The target was a response regulator from an unclassified Arenimonas, and the sequence shown may be a single domain of it.

Target sequence: MKPSILLIEDDEISRSYLTEAIRMLDFGLTPCADFAAGLAAIAKSLPNLIISDVNLPDGALLMRAAEFPSGIPILAISAELTPATRERLAAIGIHNALSKPMPLVELHASIHRLCGTVPELWNQSKALKALGGSSAALRSMRAMFIRELPVATLEIQAAFISGNLTAMHDTLHKLKASCGFLGVEHLLAACQRLDQTPCLETFAAFQNSAADTLTVIRASDD

Starting minibinder: SEVEDLKNKVLVMTKYIRELLKKFGLDVERFTNIMFGEPDPDKQIEAVEEMYAEVEAIGNDEEDFKALLGFFRVLLRLLREYYEAKRRANQ

Here is the predicted structure of the unmutated complex.
Amino acid sequence: MKPSILLIEDDEISRSYLTEAIRMLDFGLTPCADFAAGLAAIAKSLPNLIISDVNLPDGALLMRAAEFPSGIPILAISAELTPATRERLAAIGIHNALSKPMPLVELHASIHRLCGTVPELWNQSKALKALGGSSAALRSMRAMFIRELPVATLEIQAAFISGNLTAMHDTLHKLKASCGFLGVEHLLAACQRLDQTPCLETFAAFQNSAADTLTVIRASDD
Amino acid sequence: SEVEDLKNKVLVMTKYIRELLKKFGLDVERFTNIMFGEPDPDKQIEAVEEMYAEVEAIGNDEEDFKALLGFFRVLLRLLREYYEAKRRANQ
Repeated sequence: MKPSILLIEDDEISRSYLTEAIRMLDFGLTPCADFAAGLAAIAKSLPNLIISDVNLPDGALLMRAAEFPSGIPILAISAELTPATRERLAAIGIHNALSKPMPLVELHASIHRLCGTVPELWNQSKALKALGGSSAALRSMRAMFIRELPVATLEIQAAFISGNLTAMHDTLHKLKASCGFLGVEHLLAACQRLDQTPCLETFAAFQNSAADTLTVIRASDD
Repeated sequence: SEVEDLKNKVLVMTKYIRELLKKFGLDVERFTNIMFGEPDPDKQIEAVEEMYAEVEAIGNDEEDFKALLGFFRVLLRLLREYYEAKRRANQ
């Protein structure tokens, strides 16, 4: 069962963008323009996550968050997310906040963390769509990727250990594109994190994700 | 960036097409020259379209041959998107 998300964002352009970005996860989504609509939606069905702008036409999240049911995580979003604002949010129990605009990977990572979900190891329906509906293309690319991933992993390891960040970056960029075609979202996210922040932690996460992805993709009948 | 993401998708698709062309004994070097040797976007897209039509006309029912045709269609879409994004970035 996929989680349900309540989005409270008053700006139509921002709301439309965030709606499309969140729908890429194939989660339930109820977009609302103000607190009143958000509270009405909660009365009908409890969401697993509330994503709310800090300032809305009918009040500030800092003042109104107590009106939400306890136990539902809140992701705050703001065009002006200062350290002072983060401190105030933390004081009322809101420890997760993103500045608008935010990278798609950062939004998705926050949603997964707060919903207690993980990016899918292999999203076959997304892969099929990216390949223009061609099941033959998907099967062929899967077979080639199974052969290529171990080689790419070793290349990235060698580059990381030797400190050759240029070589690591080049290999990661090609691998990210392949991950996107195949819908291996967990590995794609791990590639992005390693590319952005190369360290032992992100490297270990990448290795684990590559191993798990390979296991799942090899085991599939389709 | 959008342009760089699309460029990487084109390069990956080019690699997969080259592998399948090689498998079927088709003209890998012609395709490689189109992708890396033709600087004019319109001529490059036209040459890919011509090669796609020639490959399609061979009429092979194997799964990997159907995949090759699918990859050509994806590549053509990606090239159009890439050059459109590149034009916008240069404005």

All structures and outcomes below came from computational prediction, not from an assay.

## Step 1: D64I

After D64I, the binder showed a large loss in predicted affinity relative to the starting design, the initial reference. Binder D64, on helix 4, had hydrogen-bonded to target S140. Isoleucine has no polar group to continue that bond and found no lasting contact in its place, which probably explains the loss.

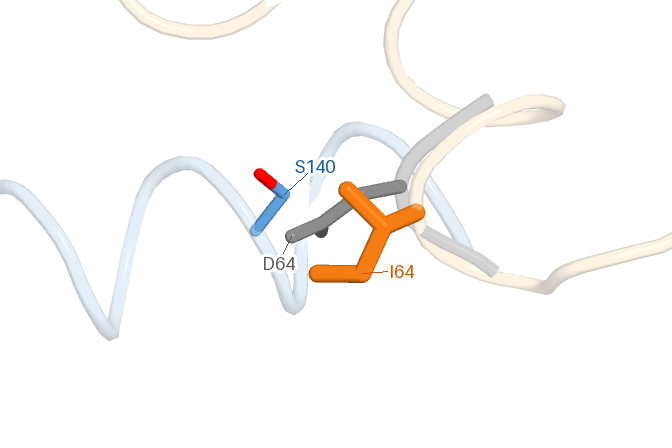
D64I beside target S140, with the old side chain in gray, the new one in orange and target residues in blue. The close-ups each come from a single predicted structure, whose polar contacts are dashed; only those that persist from model to model count as bonds in the text.

## Step 2: A67G

A67G was predicted to make the binder tighter than the reference. The methyl group of binder A67, on helix 4, had rested against target A136, whereas glycine only grazed target A136, A137 and S140. No added contact explained the gain, although removing the methyl may have let the helices settle together more easily. A67G was carried into the reference.

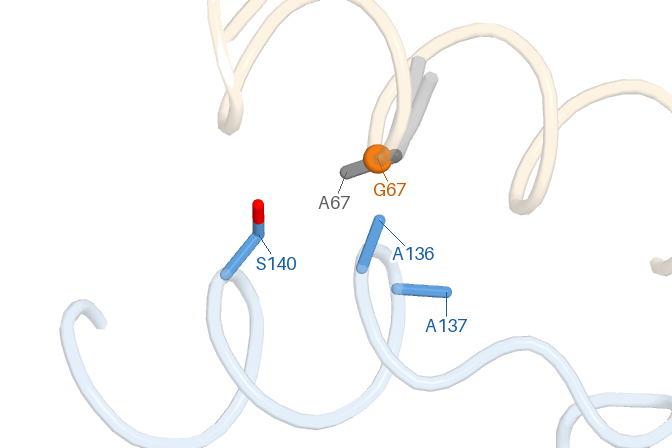
A67G with target A136, A137 and S140.

## Step 3: V74L

The V74L variant had lower predicted affinity than the reference and was dropped. Binder V74, on helix 4, had touched both L131 and F181 of the target. Leucine kept F181 but lost L131, while binder N8 gained packing against target H173. The shorter, β-branched valine appeared to fit this hydrophobic spot better.

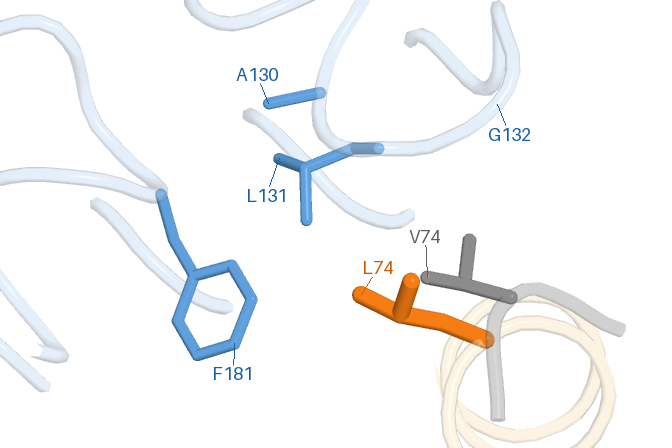
V74L with target A130, L131, G132 and F181.

## Step 4: F71Y

For F71Y, the prediction was sharply reduced binding relative to the reference. Binder F71, on helix 4, had lain against target A137, S140, M141 and M144. Tyrosine kept all but S140 and hydrogen-bonded to the backbone of A137 and M141. Binder N8 again packed against target H173, but binder V74 lost target F181. The extra hydroxyl may have crowded a largely nonpolar site, costing more than its hydrogen bonds returned.

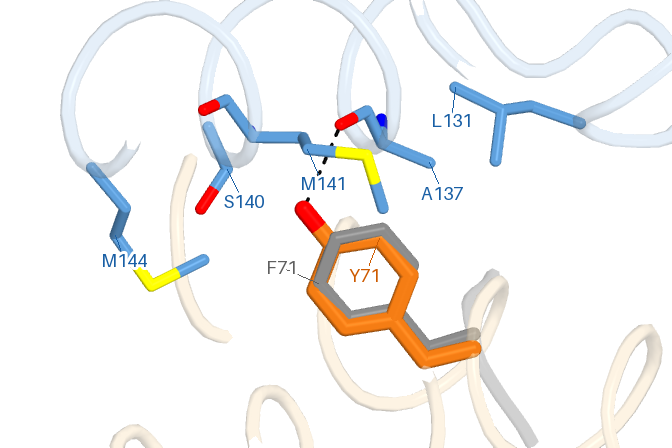
F71Y with target L131, A137, S140, M141 and M144.

## Step 5: K15L and E63D

Placed together in the reference, K15L and E63D shifted predicted binding unfavorably. On helix 1, binder K15 had formed a salt bridge with target E148, whereas leucine merely brushed target K174. On helix 4, binder D63 kept the salt bridge that E63 had made with target R139 but no longer reached target A136. Binder V74 also lost target F181. The missing E148 bridge was a plausible cause, though the mutations were not separated, and neither was kept.

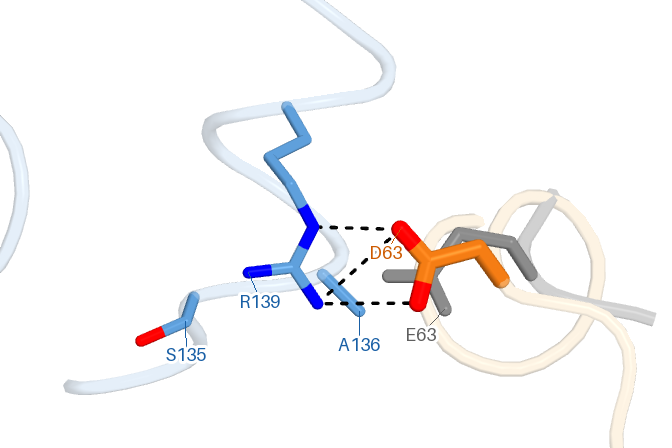
E63D with target S135, A136 and R139.

## Step 6: G70A

With G70A installed, the binder was predicted to be about equivalent to the reference, which stayed unchanged. Binder G70, on helix 4, had only skimmed target S134 and A137, and alanine added an equally faint contact with target L131. There seemed to be room for a methyl group but little for it to grip.

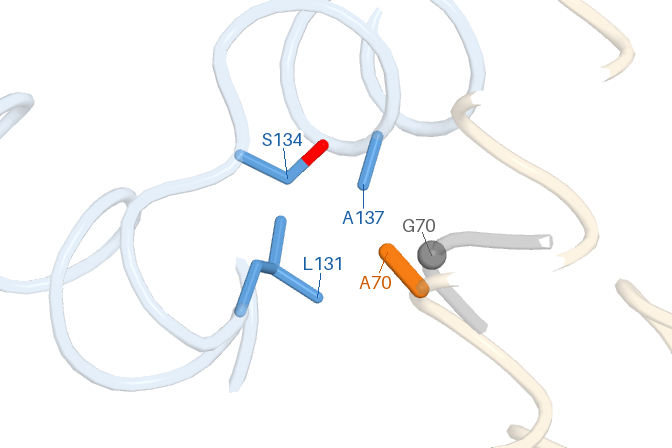
G70A with target L131, S134 and A137.

## Step 7: E63D and F71L

After E63D and F71L, the binder gained predicted affinity over the reference. Binder D63 again held the salt bridge to target R139 and gave up A136. Binder L71 retained only target A137 from the patch that phenylalanine had covered. Elsewhere, binder M13 reached target M141 and binder N8 packed against target H173, while binder V74 lost target F181.

A smaller residue at 71 may have eased crowding, consistent with the poor result for tyrosine, but neither mutation was tested alone. Both entered the reference.

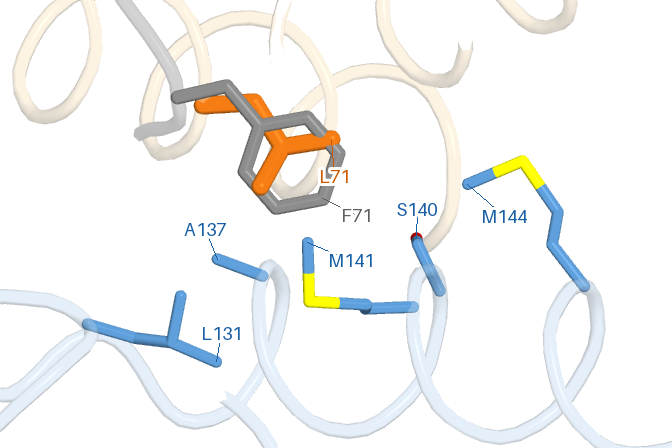
F71L with target L131, A137, S140, M141 and M144.

## Step 8: Y16E

Y16E was predicted to make the binder much looser than the reference. Binder Y16, on helix 1, had packed against target M141, M144 and E148 and hydrogen-bonded to E148 and S178. Glutamate still touched the methionines and formed a salt bridge with target R147, but the hydrogen bonds disappeared. Binder L71 gained target M141, while binder V12 lost target A177 and binder E19 drew away from target M144 and E148. The new charge pair apparently could not replace a ring that combined hydrophobic bulk with a well-placed hydroxyl.

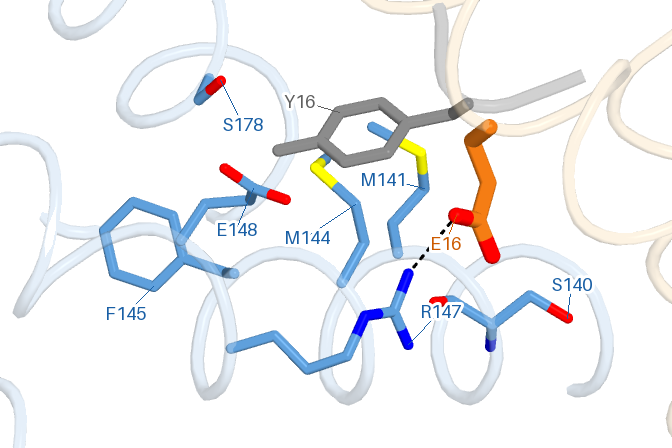
Y16E with target M141, M144, R147, E148 and S178.

## Step 9: L20V and D63R

The variant carrying L20V and D63R had far lower predicted affinity than the reference. On helix 1, binder V20 still contacted target M144, as leucine had. Binder R63 touched target R139, but the salt bridge was replaced by neighboring positive charges. Binder D64 also lost its hydrogen bond to target S140, and binder E19 moved away from target E148. Repulsion probably contributed, although this step could not apportion the loss.

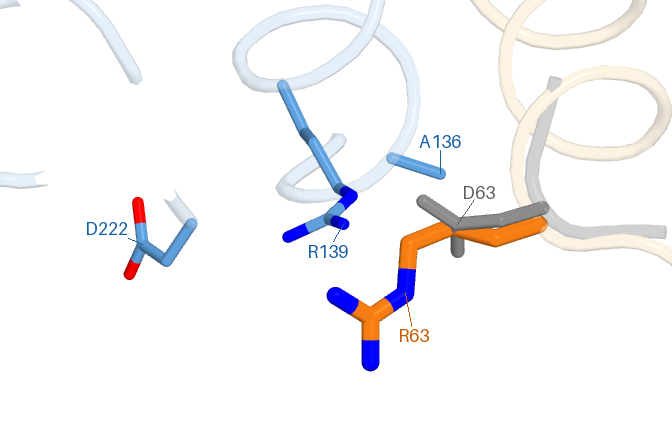
D63R with target A136, R139 and D222.

## Step 10: D63W

For D63W, the prediction was weaker binding than the reference. Tryptophan at binder position 63 lay against target A136 and R139 but could not form the salt bridge. Neither this packing nor the easing of the like-charge approach between binder E19 and target E148 compensated, suggesting that R139 was better served by an acidic partner.

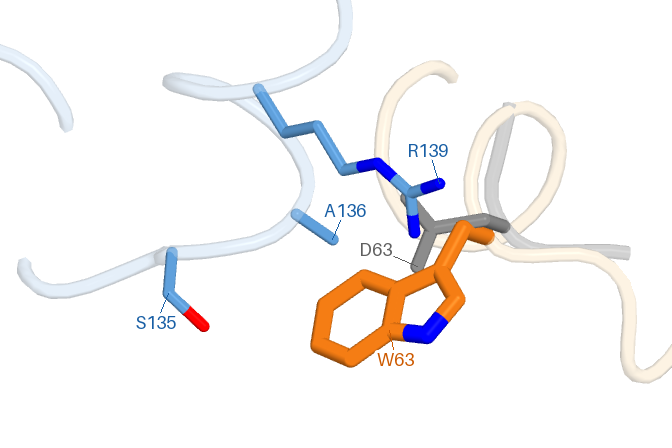
D63W with target S135, A136 and R139.

## Step 11: M13V

Introduced into the reference, M13V moved predicted binding in the unfavorable direction. Binder M13, on helix 1, had spanned target M141 and F181, but valine reached only F181. Binder L71 picked up M141, yet binder Y16 lost its hydrogen bond to target S178 and binder N8 its packing against target H173. Methionine's length and flexibility probably helped seat this helix.

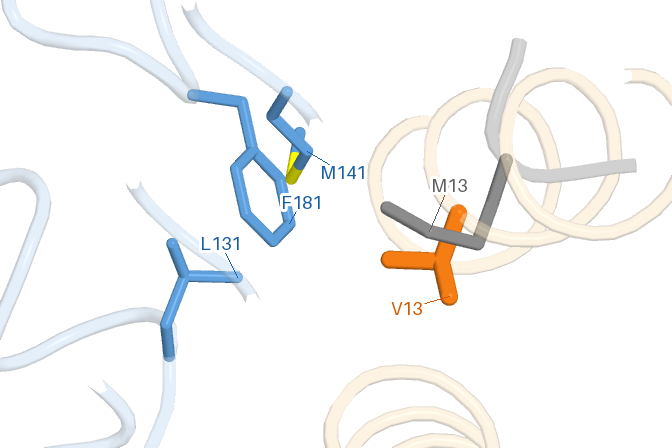
M13V with target L131, M141 and F181.

## Step 12: E4R and L20F

With E4R and L20F installed on helix 1, the binder was predicted to be greatly inferior to the reference. Binder residue 4 made only glancing contact with target H173 before and after. Binder F20 kept target M144 and added S140. Binder L71 gained target M141, binder N8 lost packing against H173, and binder E19 shifted away from target E148. The bulkier ring may have displaced the helix, but the contacts did not clearly explain so large a loss or exclude a role for E4R.

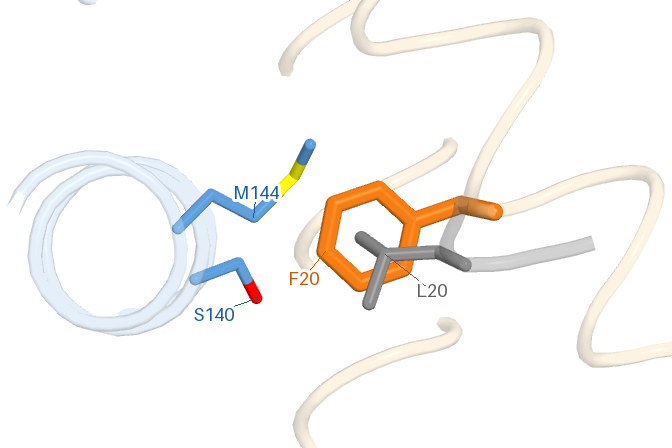
L20F with target S140 and M144.

## Step 13: R77I

After R77I, predicted affinity was on a par with the reference, and the mutation was not kept. Binder R77, on helix 4, had hydrogen-bonded to the backbone of target A130, whereas isoleucine made no persistent contact with the target. That bond therefore seemed to contribute little, perhaps because water could satisfy the same backbone group.

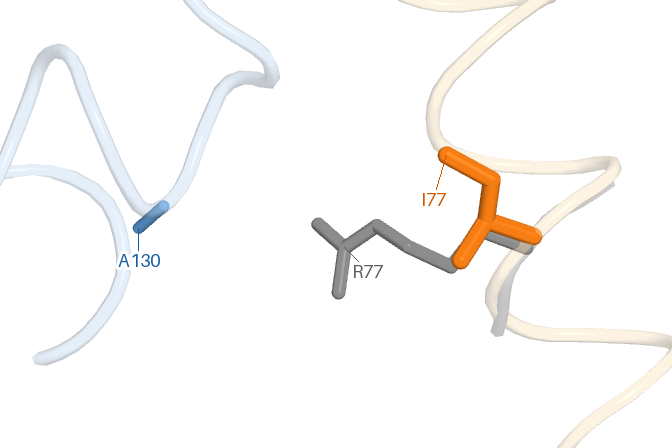
R77I beside target A130.

## Step 14: N8W

N8W was predicted to yield a tighter binder than the reference. Binder N8, on helix 1, had touched and hydrogen-bonded to target H173. Tryptophan gave up the bond but spread across target D170, H173 and K174, while binder V12 lost target F181. The broad indole probably gained by covering the histidine ring and the aliphatic parts of its charged neighbors. N8W joined the reference.

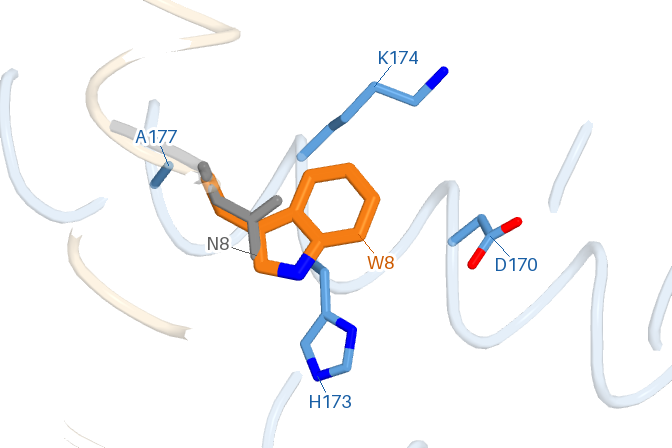
N8W with target D170, H173, K174 and A177.

## Step 15: V12I

The V12I variant had lower predicted affinity than the reference. On helix 1, binder I12 touched target K174 and A177, just as valine had. The contacts did not explain the loss, though the site may have lacked room for another carbon.

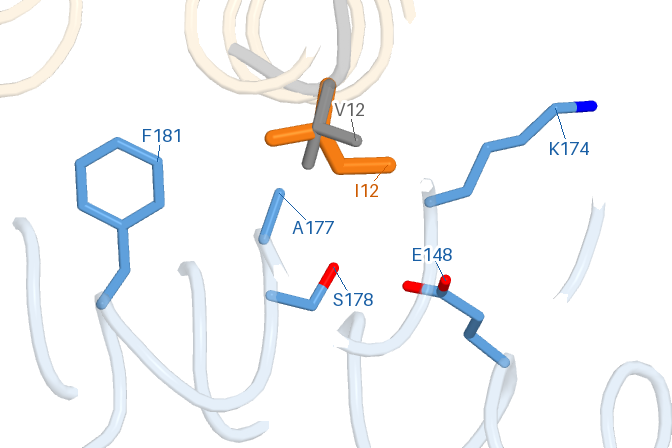
V12I with target K174, A177, S178 and F181.

## Step 16: D63R

For D63R on its own, the prediction was reduced binding relative to the reference. Binder R63 again lay against target R139, trading a salt bridge for likely repulsion. The loss was smaller than in step 9, hinting that L20V had added to it there, although the reference had since acquired N8W.

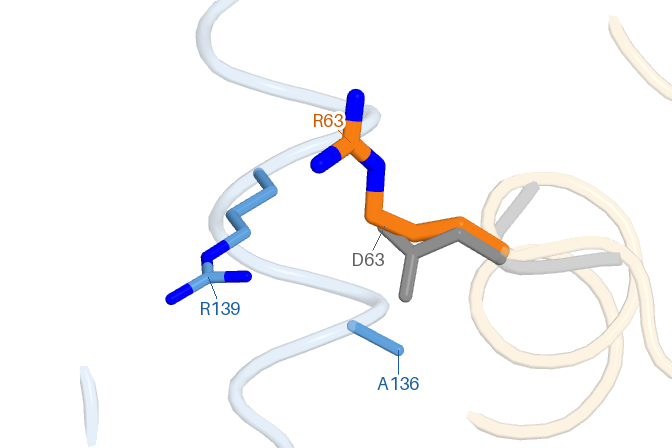
D63R with target A136 and R139.

## Step 17: Y16Q and E19D

Placed together in the reference, Y16Q and E19D shifted predicted binding unfavorably. Binder Q16 kept the target methionines but hydrogen-bonded to the side chain and backbone of target S140 instead of to E148 and S178. Binder D19, also on helix 1, lost the contact with target M144 and the salt bridge to target R147, yet stayed near the like-charged E148.

Binder L20 lost M144 and binder D64 lost S140, while binder K9, V12 and L71 gained target A177, F181 and M141, respectively. Losing the ring, the salt bridge or both could have been responsible.

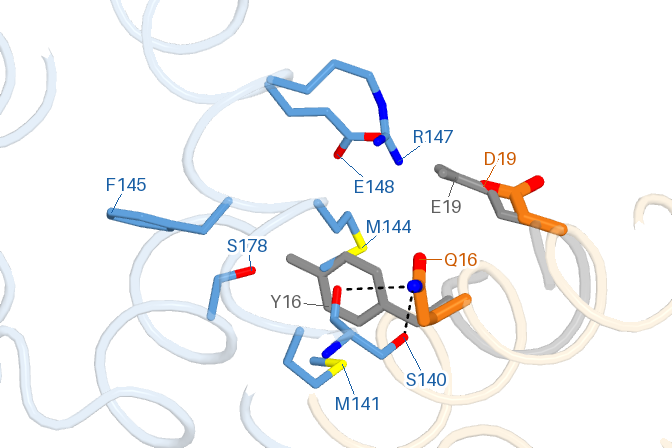
Y16Q and E19D with target S140, M141, M144, R147, E148 and S178.

## Step 18: K9R

With K9R installed, the binder was predicted to be roughly equivalent to the reference, which was retained. At binder position 9, on helix 1, arginine leaned against target F181 as lysine had. Either long, basic side chain seemed able to cover that ring.

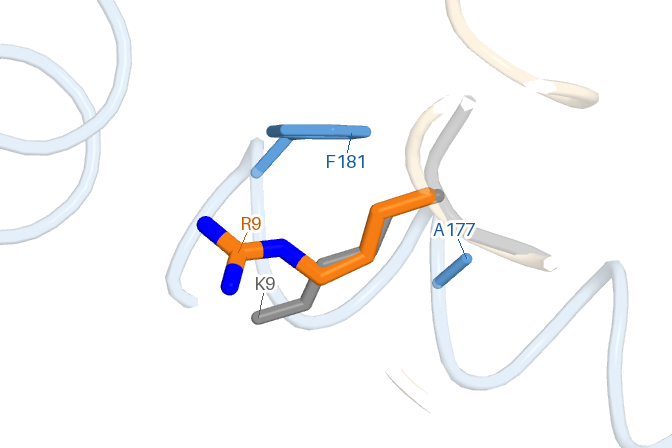
K9R with target A177 and F181.

## Final design and target preferences

The best design was the reference reached in step 14, carrying N8W, E63D, A67G and F71L. It had a confidently modelled interface and was predicted to bind far better than the starting design.

Final sequence: SEVEDLKWKVLVMTKYIRELLKKFGLDVERFTNIMFGEPDPDKQIEAVEEMYAEVEAIGNDEDDFKGLLGLFRVLLRLLREYYEAKRRANQ

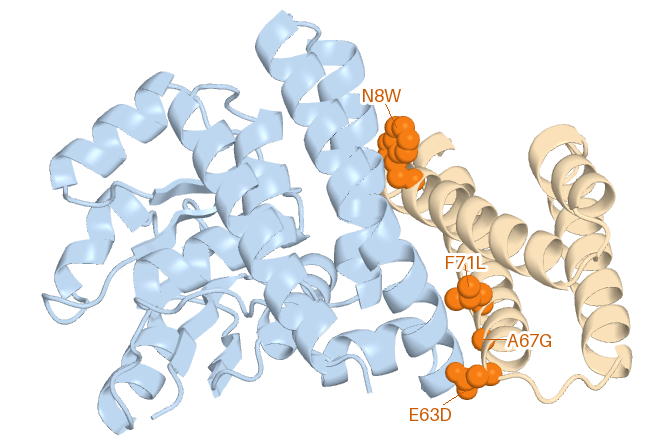
The whole final complex, with the target in pale blue, the binder in pale orange and side chains that differ from the start as orange spheres.

The predictions favored a binder whose helices 1 and 4 covered the target's hydrophobic L131, M141, M144 and F181, with polar contacts alongside. On binder helix 1, they favored a broad aromatic at 8 over target H173, valine at 12, a long hydrophobic residue at 13, and tyrosine at 16 to reach target E148 and S178. Binder K15 and E19, paired with target E148 and R147, and binder L20, against target M144, appeared worth keeping, although each was changed only alongside another mutation.

On binder helix 4, the predictions favored an acid at 63 facing target R139, aspartate at 64 for target S140, glycine at 67 and valine at 74. Leucine at 71 was favored in combination with D63. Binder positions 9, 70 and 77 tolerated the substitutions tried, and binder L78, against target F181, went untested.

The predictions disfavored arginine or tryptophan at binder position 63, isoleucine at 64, glutamate at 16, a shorter side chain at 13, and added bulk at 12, 71 or 74, even where it brought new hydrogen bonds.